Researcher: The target is prostate and testis expressed protein 1-like, from Canidae.

Target sequence: MTEIIQCRMCHLQFPGEKCSRGRGFCIATENEVCMTGRIFKKDGTPWLTFMGCLEKCANVDKIKWSIYLVKFRCCRGYDLCNESL

Starting nanobody, numbered sequentially along the chain: QVQLVESGGGSVQAGGSLRLSCAASGKDSNFASMGWFRQAPGKEREGVAALNDILGNLYYADSVKGRFTVSLDNAKNTVYLQMNSLKPEDTALYYCAAFEVILFTLSKASDYDYWGQGTQVTVSA

The two are predicted to dock like this:
Amino acid sequence: MTEIIQCRMCHLQFPGEKCSRGRGFCIATENEVCMTGRIFKKDGTPWLTFMGCLEKCANVDKIKWSIYLVKFRCCRGYDLCNESL
Amino acid sequence: QVQLVESGGGSVQAGGSLRLSCAASGKDSNFASMGWFRQAPGKEREGVAALNDILGNLYYADSVKGRFTVSLDNAKNTVYLQMNSLKPEDTALYYCAAFEVILFTLSKASDYDYWGQGTQVTVSA
């Protein structure tokens, strides 16, 4: 039997603020984990945060996307564990 | 400021193929999530296909799996929908939609902030 957990869902969150769009939760299936992604501008300043459920999540510090850098963090230890990432 | 422009619609006989394009233009037109929706007369708008550029995830409605393929050309900031084995039930106005950050599934239309004007696809028997 595979445990199912809930993860924080947020489509869009600005630095230092509460979730602006899509606040809720998603159900991580047996192949998914909770995740938090952070997007940084070229100069290192934070731009956006997003949270959700993701299959094949890995902790990564420097994914290039457009002119931005993206950091991922993953967790599965308890419900909504990604809120603190 | 941001514009999405669809193209590639038209009329085709059942079994045929069409490729739709959606070009994003304007300042800060970098979108992590892009998708295709369609609306047939008298029906609700439904999600067809979506992709996430950061993670490379692809999502499809059950009714189009195996027949439609969504893809992205980052160099041209253009998303495509290849539609094969078309059926009369695929007849609809097809819309491109976009959002700055990740949408984790074939999301609801209300999750997207940016929309194109739509391109008509008509499939005759």
């Amino acid at each position: 039997m595979t445990e199912i957990i809930q993860c924080r869902m947020c489509h869009l969150q600005f630095p230092g603020e509460k979730c602006s769009r899509g606040r809720g939760f998603c159900i991580a299936t047996e192949n998914e984990v909770c995740m938090t992604g952070r997007i940084f501008k070229k100069d290192g300043t934070p731009w956006l945060t997003f949270m959700g459920c993701l299959e094949k999540c890995a902790n990564v510090d420097k994914i290039k996307w457009s002119i931005y850098l993206v950091k991922f963090r993953c967790c599965r230890g308890y419900d909504l564990c990604n809120e603190s990432l | 400021q941001v514009q999405l422009v669809e193209s590639g619609g038209g009329s085709v006989q059942a079994g045929g193929s069409l490729r739709l394009s959606c070009a994003a233009s304007g300042k800060d037109s970098n979108f992590a999530s892009m998708g295709w929706f369609r609306q047939a007369p008298g029906k609700e708008r439904e999600g067809v296909a979506a992709l996430n550029d950061i993670l490379g995830n692809l999502y499809y409605a059950d009714s189009v799996k195996g027949r439609f393929t969504v893809s992205l050309d980052n160099a041209k900031n253009t998303v495509y929908l290849q539609m094969n084995s078309l059926k009369p039930e695929d007849t609809a106005l097809y819309y491109c939609a976009a959002f700055e950050v990740i949408l984790f599934t074939l999301s609801k239309a209300s999750d997207y902030d940016y929309w194109g004007q739509g391109t008509q696809v008509t499939v005759s028997a």

Modeller: All structures and binding effects discussed here are computed, not measured.

Researcher: In which direction does the binder's L103K push binding?

Modeller: Downward, by prediction. L103, in CDR3, rests against target H11, whereas the lysine design cannot be placed with confidence. A charge may suit that contact poorly.

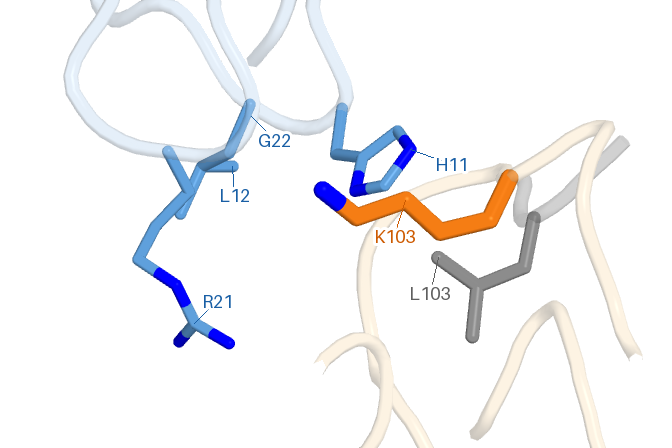
L103K overlaid on the earlier pose near target H11 and R21, with the old side chain gray, the new one orange and target residues blue. Dashes in these pictures mark polar contacts in a single prediction; some don't hold up in repeat predictions, and the text doesn't count them.

Researcher: Rate N57R, E100N and I102V together as positive, negative or null for affinity.

Modeller: Positive, the prediction says, making this the incumbent. In CDR2, N57 only grazes target L54, while the longer arginine lies against it and hydrogen-bonds to the backbone of target E55. Position 100 loses a faint contact with target W65, and 102 stays on target F50. The arginine's reach may help, but it isn't tested alone.

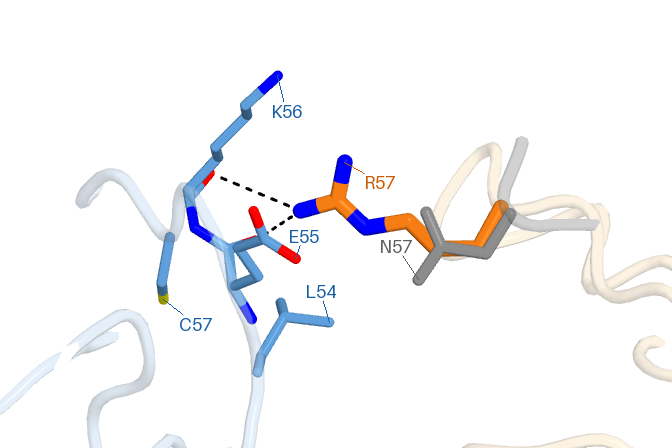
N57R beside target L54 and E55.

Researcher: Is N30G, L55S and S110T better, worse or the same as the incumbent?

Modeller: Predicted far worse, with no reliable pose. Glycine removes the CDR1 side chain that hydrogen-bonds to target S66, and serine replaces a CDR2 leucine nestled against target L54 and F72. S110 hardly reaches target R21, so the other two losses seem likelier causes.

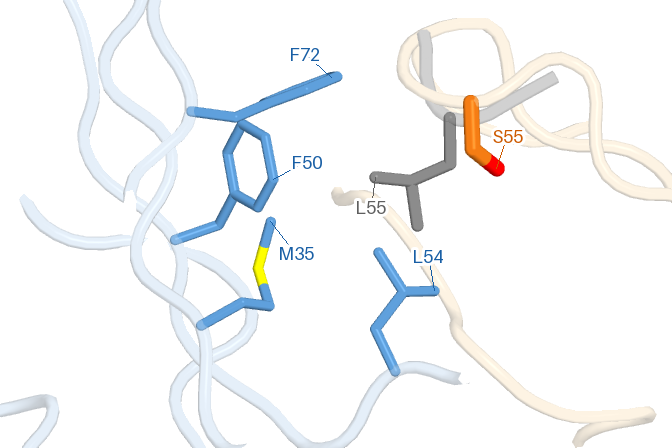
L55S overlaid on the earlier pose near target L54 and F72.

Researcher: Which way do D53N, L103G and D111R move binding?

Modeller: Sharply downward in the model, which finds no convincing placement. D53 hydrogen-bonds to target W65, L103 covers target H11, and D111 sits at the edge of target H11 and R21. Stripping the leucine or bringing arginine near arginine could each hurt.

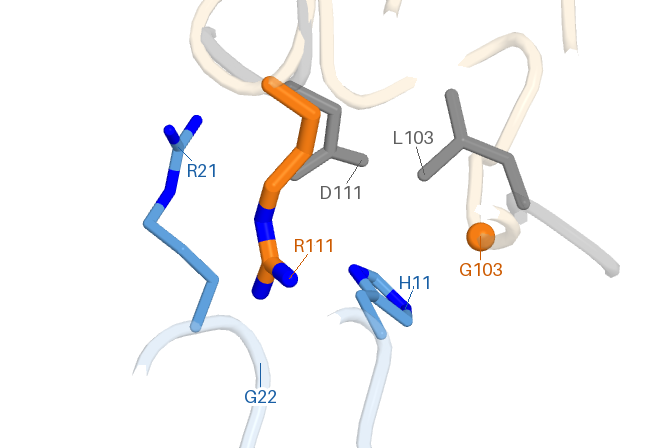
D111R and L103G overlaid on the earlier pose near target H11 and R21.

Researcher: How do F31M, R57K and D111L rate?

Modeller: Negative for predicted affinity. Position 31 skims target W65 either way, and L111 makes a backbone hydrogen bond to target R21. Lysine, however, keeps neither of R57's contacts with target L54 and E55, which may outweigh that gain.

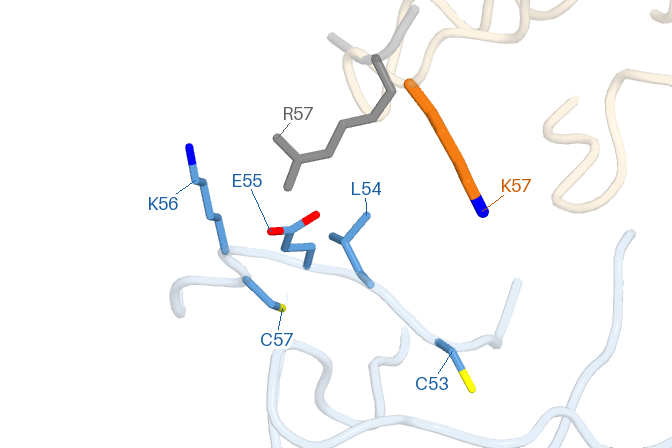
R57K near target L54 and E55.

Researcher: Is A32P, D53E and I54G better, worse or the same?

Modeller: Much worse, as computed, and the pose is uncertain. Binder A32 and D53 both meet target W65, while I54 fills a hydrophobic patch of target F50, W65 and F72. Glycine would leave that patch bare, though proline or the longer acid could also disturb the fit.

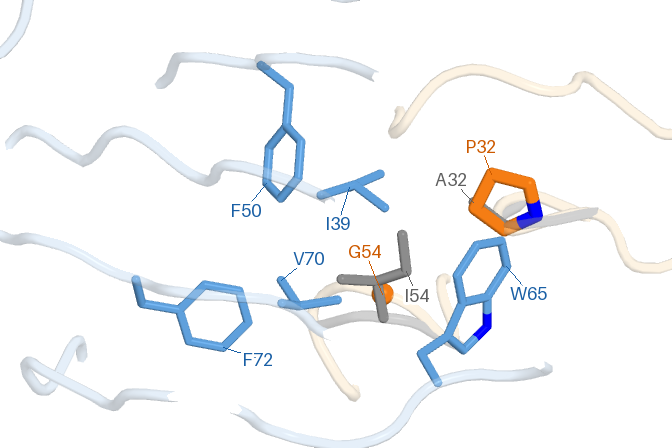
I54G and A32P overlaid on the earlier pose near target F50, W65 and F72.

Researcher: Where does N30H alone push binding?

Modeller: Nowhere much; predicted binding stays put, and so does the incumbent. Histidine gives up the hydrogen bond to target S66 and merely brushes target W65 and S66, so that bond looks dispensable.

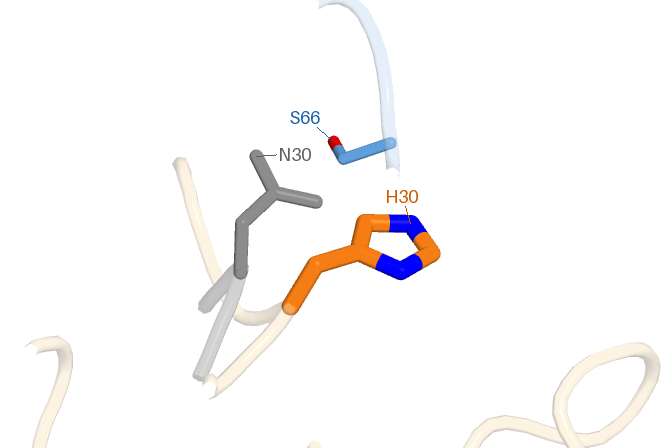
N30H beside target S66.

Researcher: Rate N30H combined with A32I and V101A.

Modeller: Positive in the prediction, and it becomes the incumbent. I32 offers target W65 more hydrocarbon than alanine does. Shrinking 101 releases target H11 but keeps target L12, and binder V102 gains a backbone-to-backbone hydrogen bond with H11, perhaps because the loop can approach more closely. Since N30H alone is neutral, the other two mutations probably matter more.

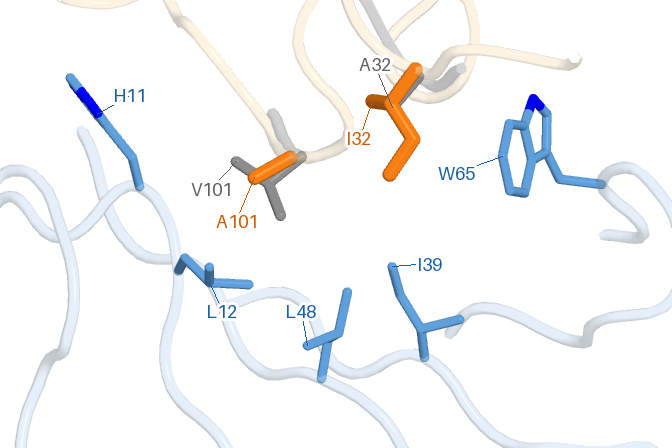
V101A and A32I with target H11, L12 and W65.

Researcher: Does A101S, F104Y and D113P come out better, worse or the same?

Modeller: Worse, by prediction. Serine adds a hydrogen bond to target H11's backbone, but binder V102 loses its own, and R57's contacts go. F104 sits on target M35, F50, M51 and G52; tyrosine trades F50 for H11. Proline still touches target R21 but cannot keep D113's salt bridge. Any of these losses might be responsible.

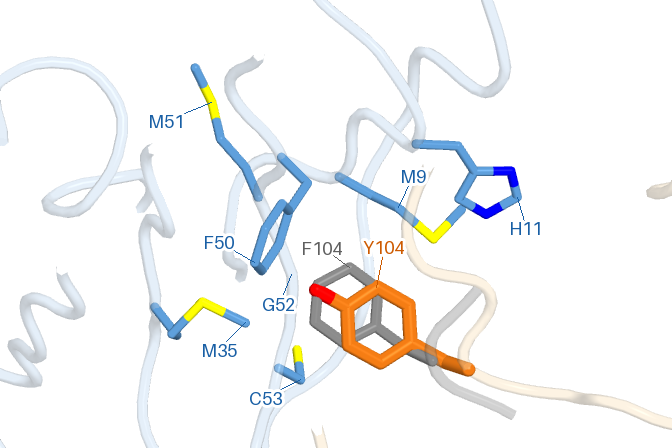
F104Y among target H11, M35, F50, M51 and G52.

Researcher: Which direction for A101V, V102P and L103I?

Modeller: Steeply downward in the calculation, with no trustworthy pose. This CDR3 stretch lies along target H11, L12 and F50. Proline has no backbone NH and, flanked by two beta-branched residues, may spoil the backbone pairing with H11.

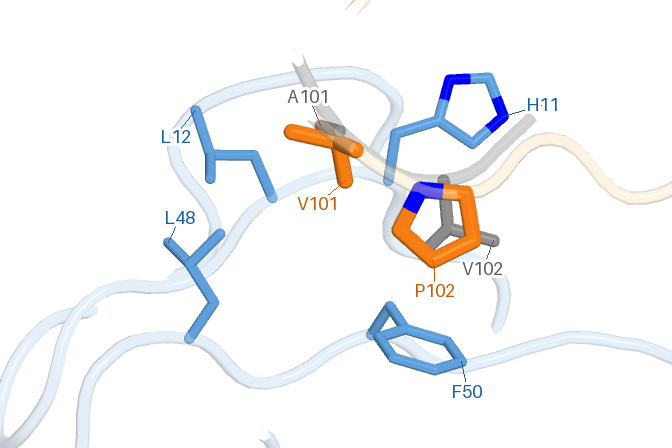
V102P and A101V overlaid on the earlier pose near target H11, L12 and F50.

Researcher: Positive, negative or null for I54P, L103I and D111S?

Modeller: Strongly negative as modelled, again without a dependable placement. Binder I54 by now touches target I39, F50, W65, V70 and F72, a spread proline probably cannot cover. The other mutations alter residues contacting target H11 and R21, so the cause stays unresolved.

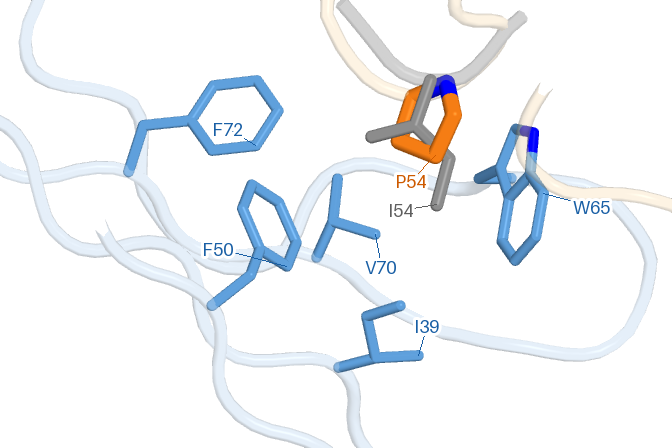
I54P overlaid on the earlier pose near target I39, F50, W65, V70 and F72.

Researcher: How does R57K, N100G and S110P compare with the incumbent?

Modeller: Predicted much worse. Lysine retains only glancing contact with target L54 and E55, and binder L103 leaves target H11 as A101 moves onto it. Positions 100 and 110 contribute little contact before or after, so glycine and proline may act by reshaping CDR3.

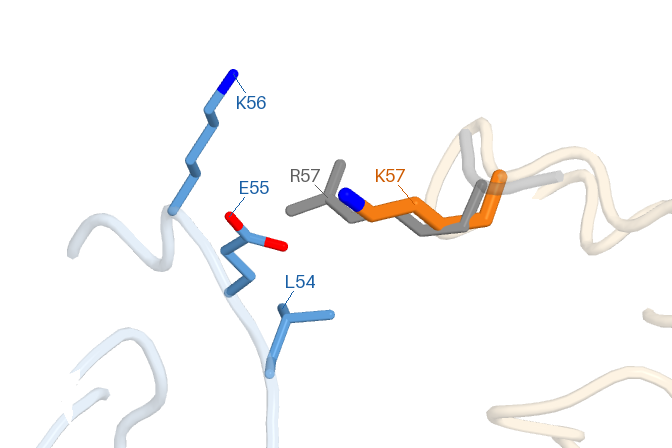
R57K beside target L54, E55 and K56.

Researcher: Which way does L103F push binding on its own?

Modeller: Downward, the model says. The ring rests on target H11 as leucine does, gaining no new partner. Binder H30 bonds to target S66, but A101 shifts from target L12 to H11 and R57 loses both contacts, suggesting the extra bulk nudges the pose.

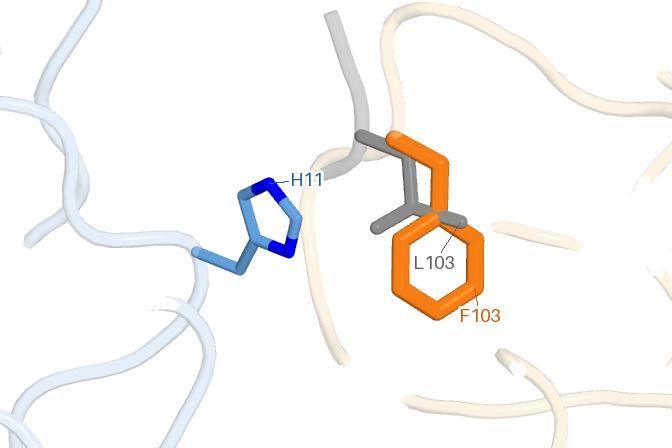
L103F beside target H11.

Researcher: Rate L103F together with I54L and F99T.

Modeller: Positive, by prediction, giving a new incumbent. F103 now lies across target M9, M35, F50, M51, G52 and L54. T99 hydrogen-bonds to target R21, where phenylalanine only made packing contact. Binder L54 keeps the hydrophobic patch except target I39, while R57's contacts disappear. Because L103F alone loses ground, its companions evidently matter, perhaps by letting the loop settle differently.

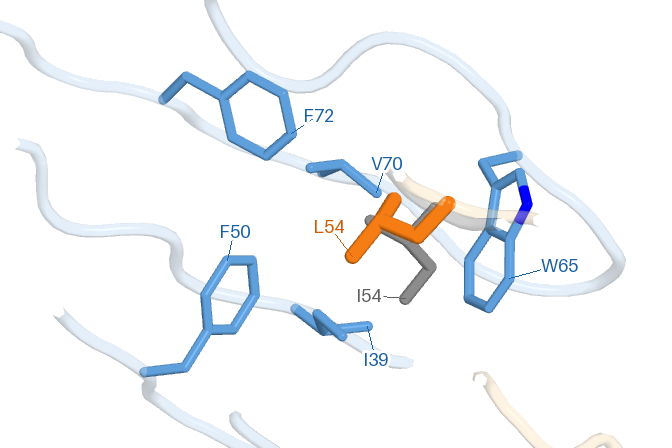
I54L among target I39, F50, W65, V70 and F72.

Researcher: Is L54I, T99Q and F103W better, worse or the same?

Modeller: Far worse, as computed. Isoleucine regains target I39, glutamine still bonds to target R21, and tryptophan adds target H11 to the ring's partners. Binder L55 slips off target F72, but the contacts hardly explain so large a drop.

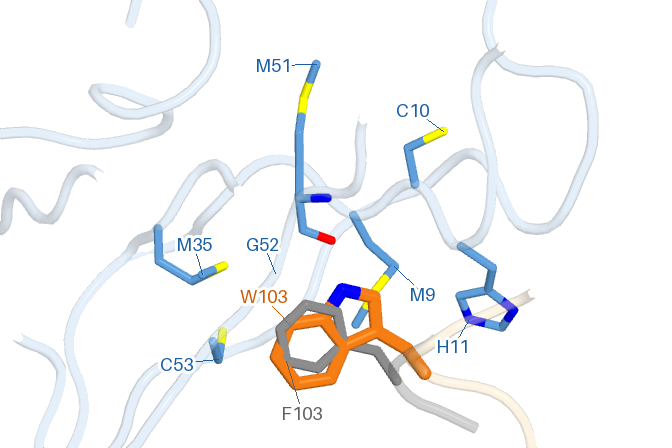
F103W among target M9, H11, M35, M51 and G52.

Researcher: In which direction does K108P push binding?

Modeller: Upward in the prediction, so it takes over as incumbent. Neither residue at this CDR3 position holds on to the target. Binder F104 gains target M9, M35 and M51, while D28 and H30 lose contacts in CDR1. Proline may stiffen the loop in a shape that seats F104.

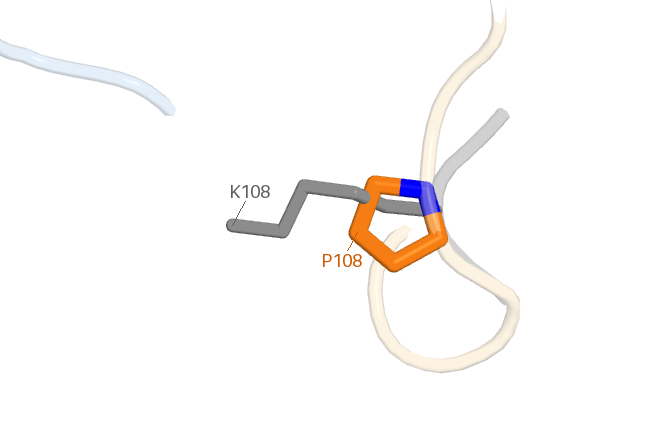
K108P with the old binder overlaid on the new pose and no target residue near enough to draw.

Researcher: Which design is best overall?

Modeller: That one, with a confidently modelled interface and predicted binding far better than the start: QVQLVESGGGSVQAGGSLRLSCAASGKDSHFISMGWFRQAPGKEREGVAALNDLLGRLYYADSVKGRFTVSLDNAKNTVYLQMNSLKPEDTALYYCAATNAVFFTLSPASDYDYWGQGTQVTVSA

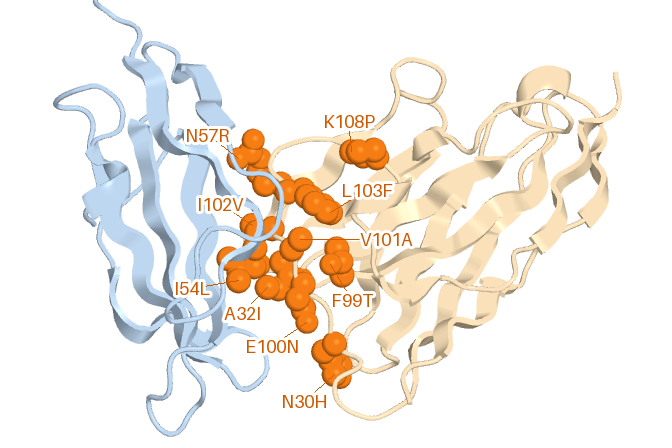
The final complex, target pale blue and binder pale orange, with side chains that differ from the start as orange spheres.

Researcher: What does this target want from a binder?

Modeller: The predictions favor covering two hydrophobic areas. Around target W65, F50 and F72, they favor aliphatic side chains at binder 32, 54 and 55, with D53 hydrogen-bonding to W65. On target M9, M35 and F50 through G52, they favor phenylalanine at 104.

Beside target H11, the preferred arrangement is a small residue at 101, backbone pairing from V102 and a hydrophobic residue at 103. F103 ends up back on H11, and it improves a design only alongside I54L and F99T. Target R21 suits polar partners: T99, the backbone of D111 and an acid at 113. Proline is favored at 108, away from the interface.

The predictions argue against lysine at 103. Less certainly, since these come in combinations, they disfavor glycine or proline at 54, serine at 55, proline at 102, tryptophan at 103 and losing the charge at 113.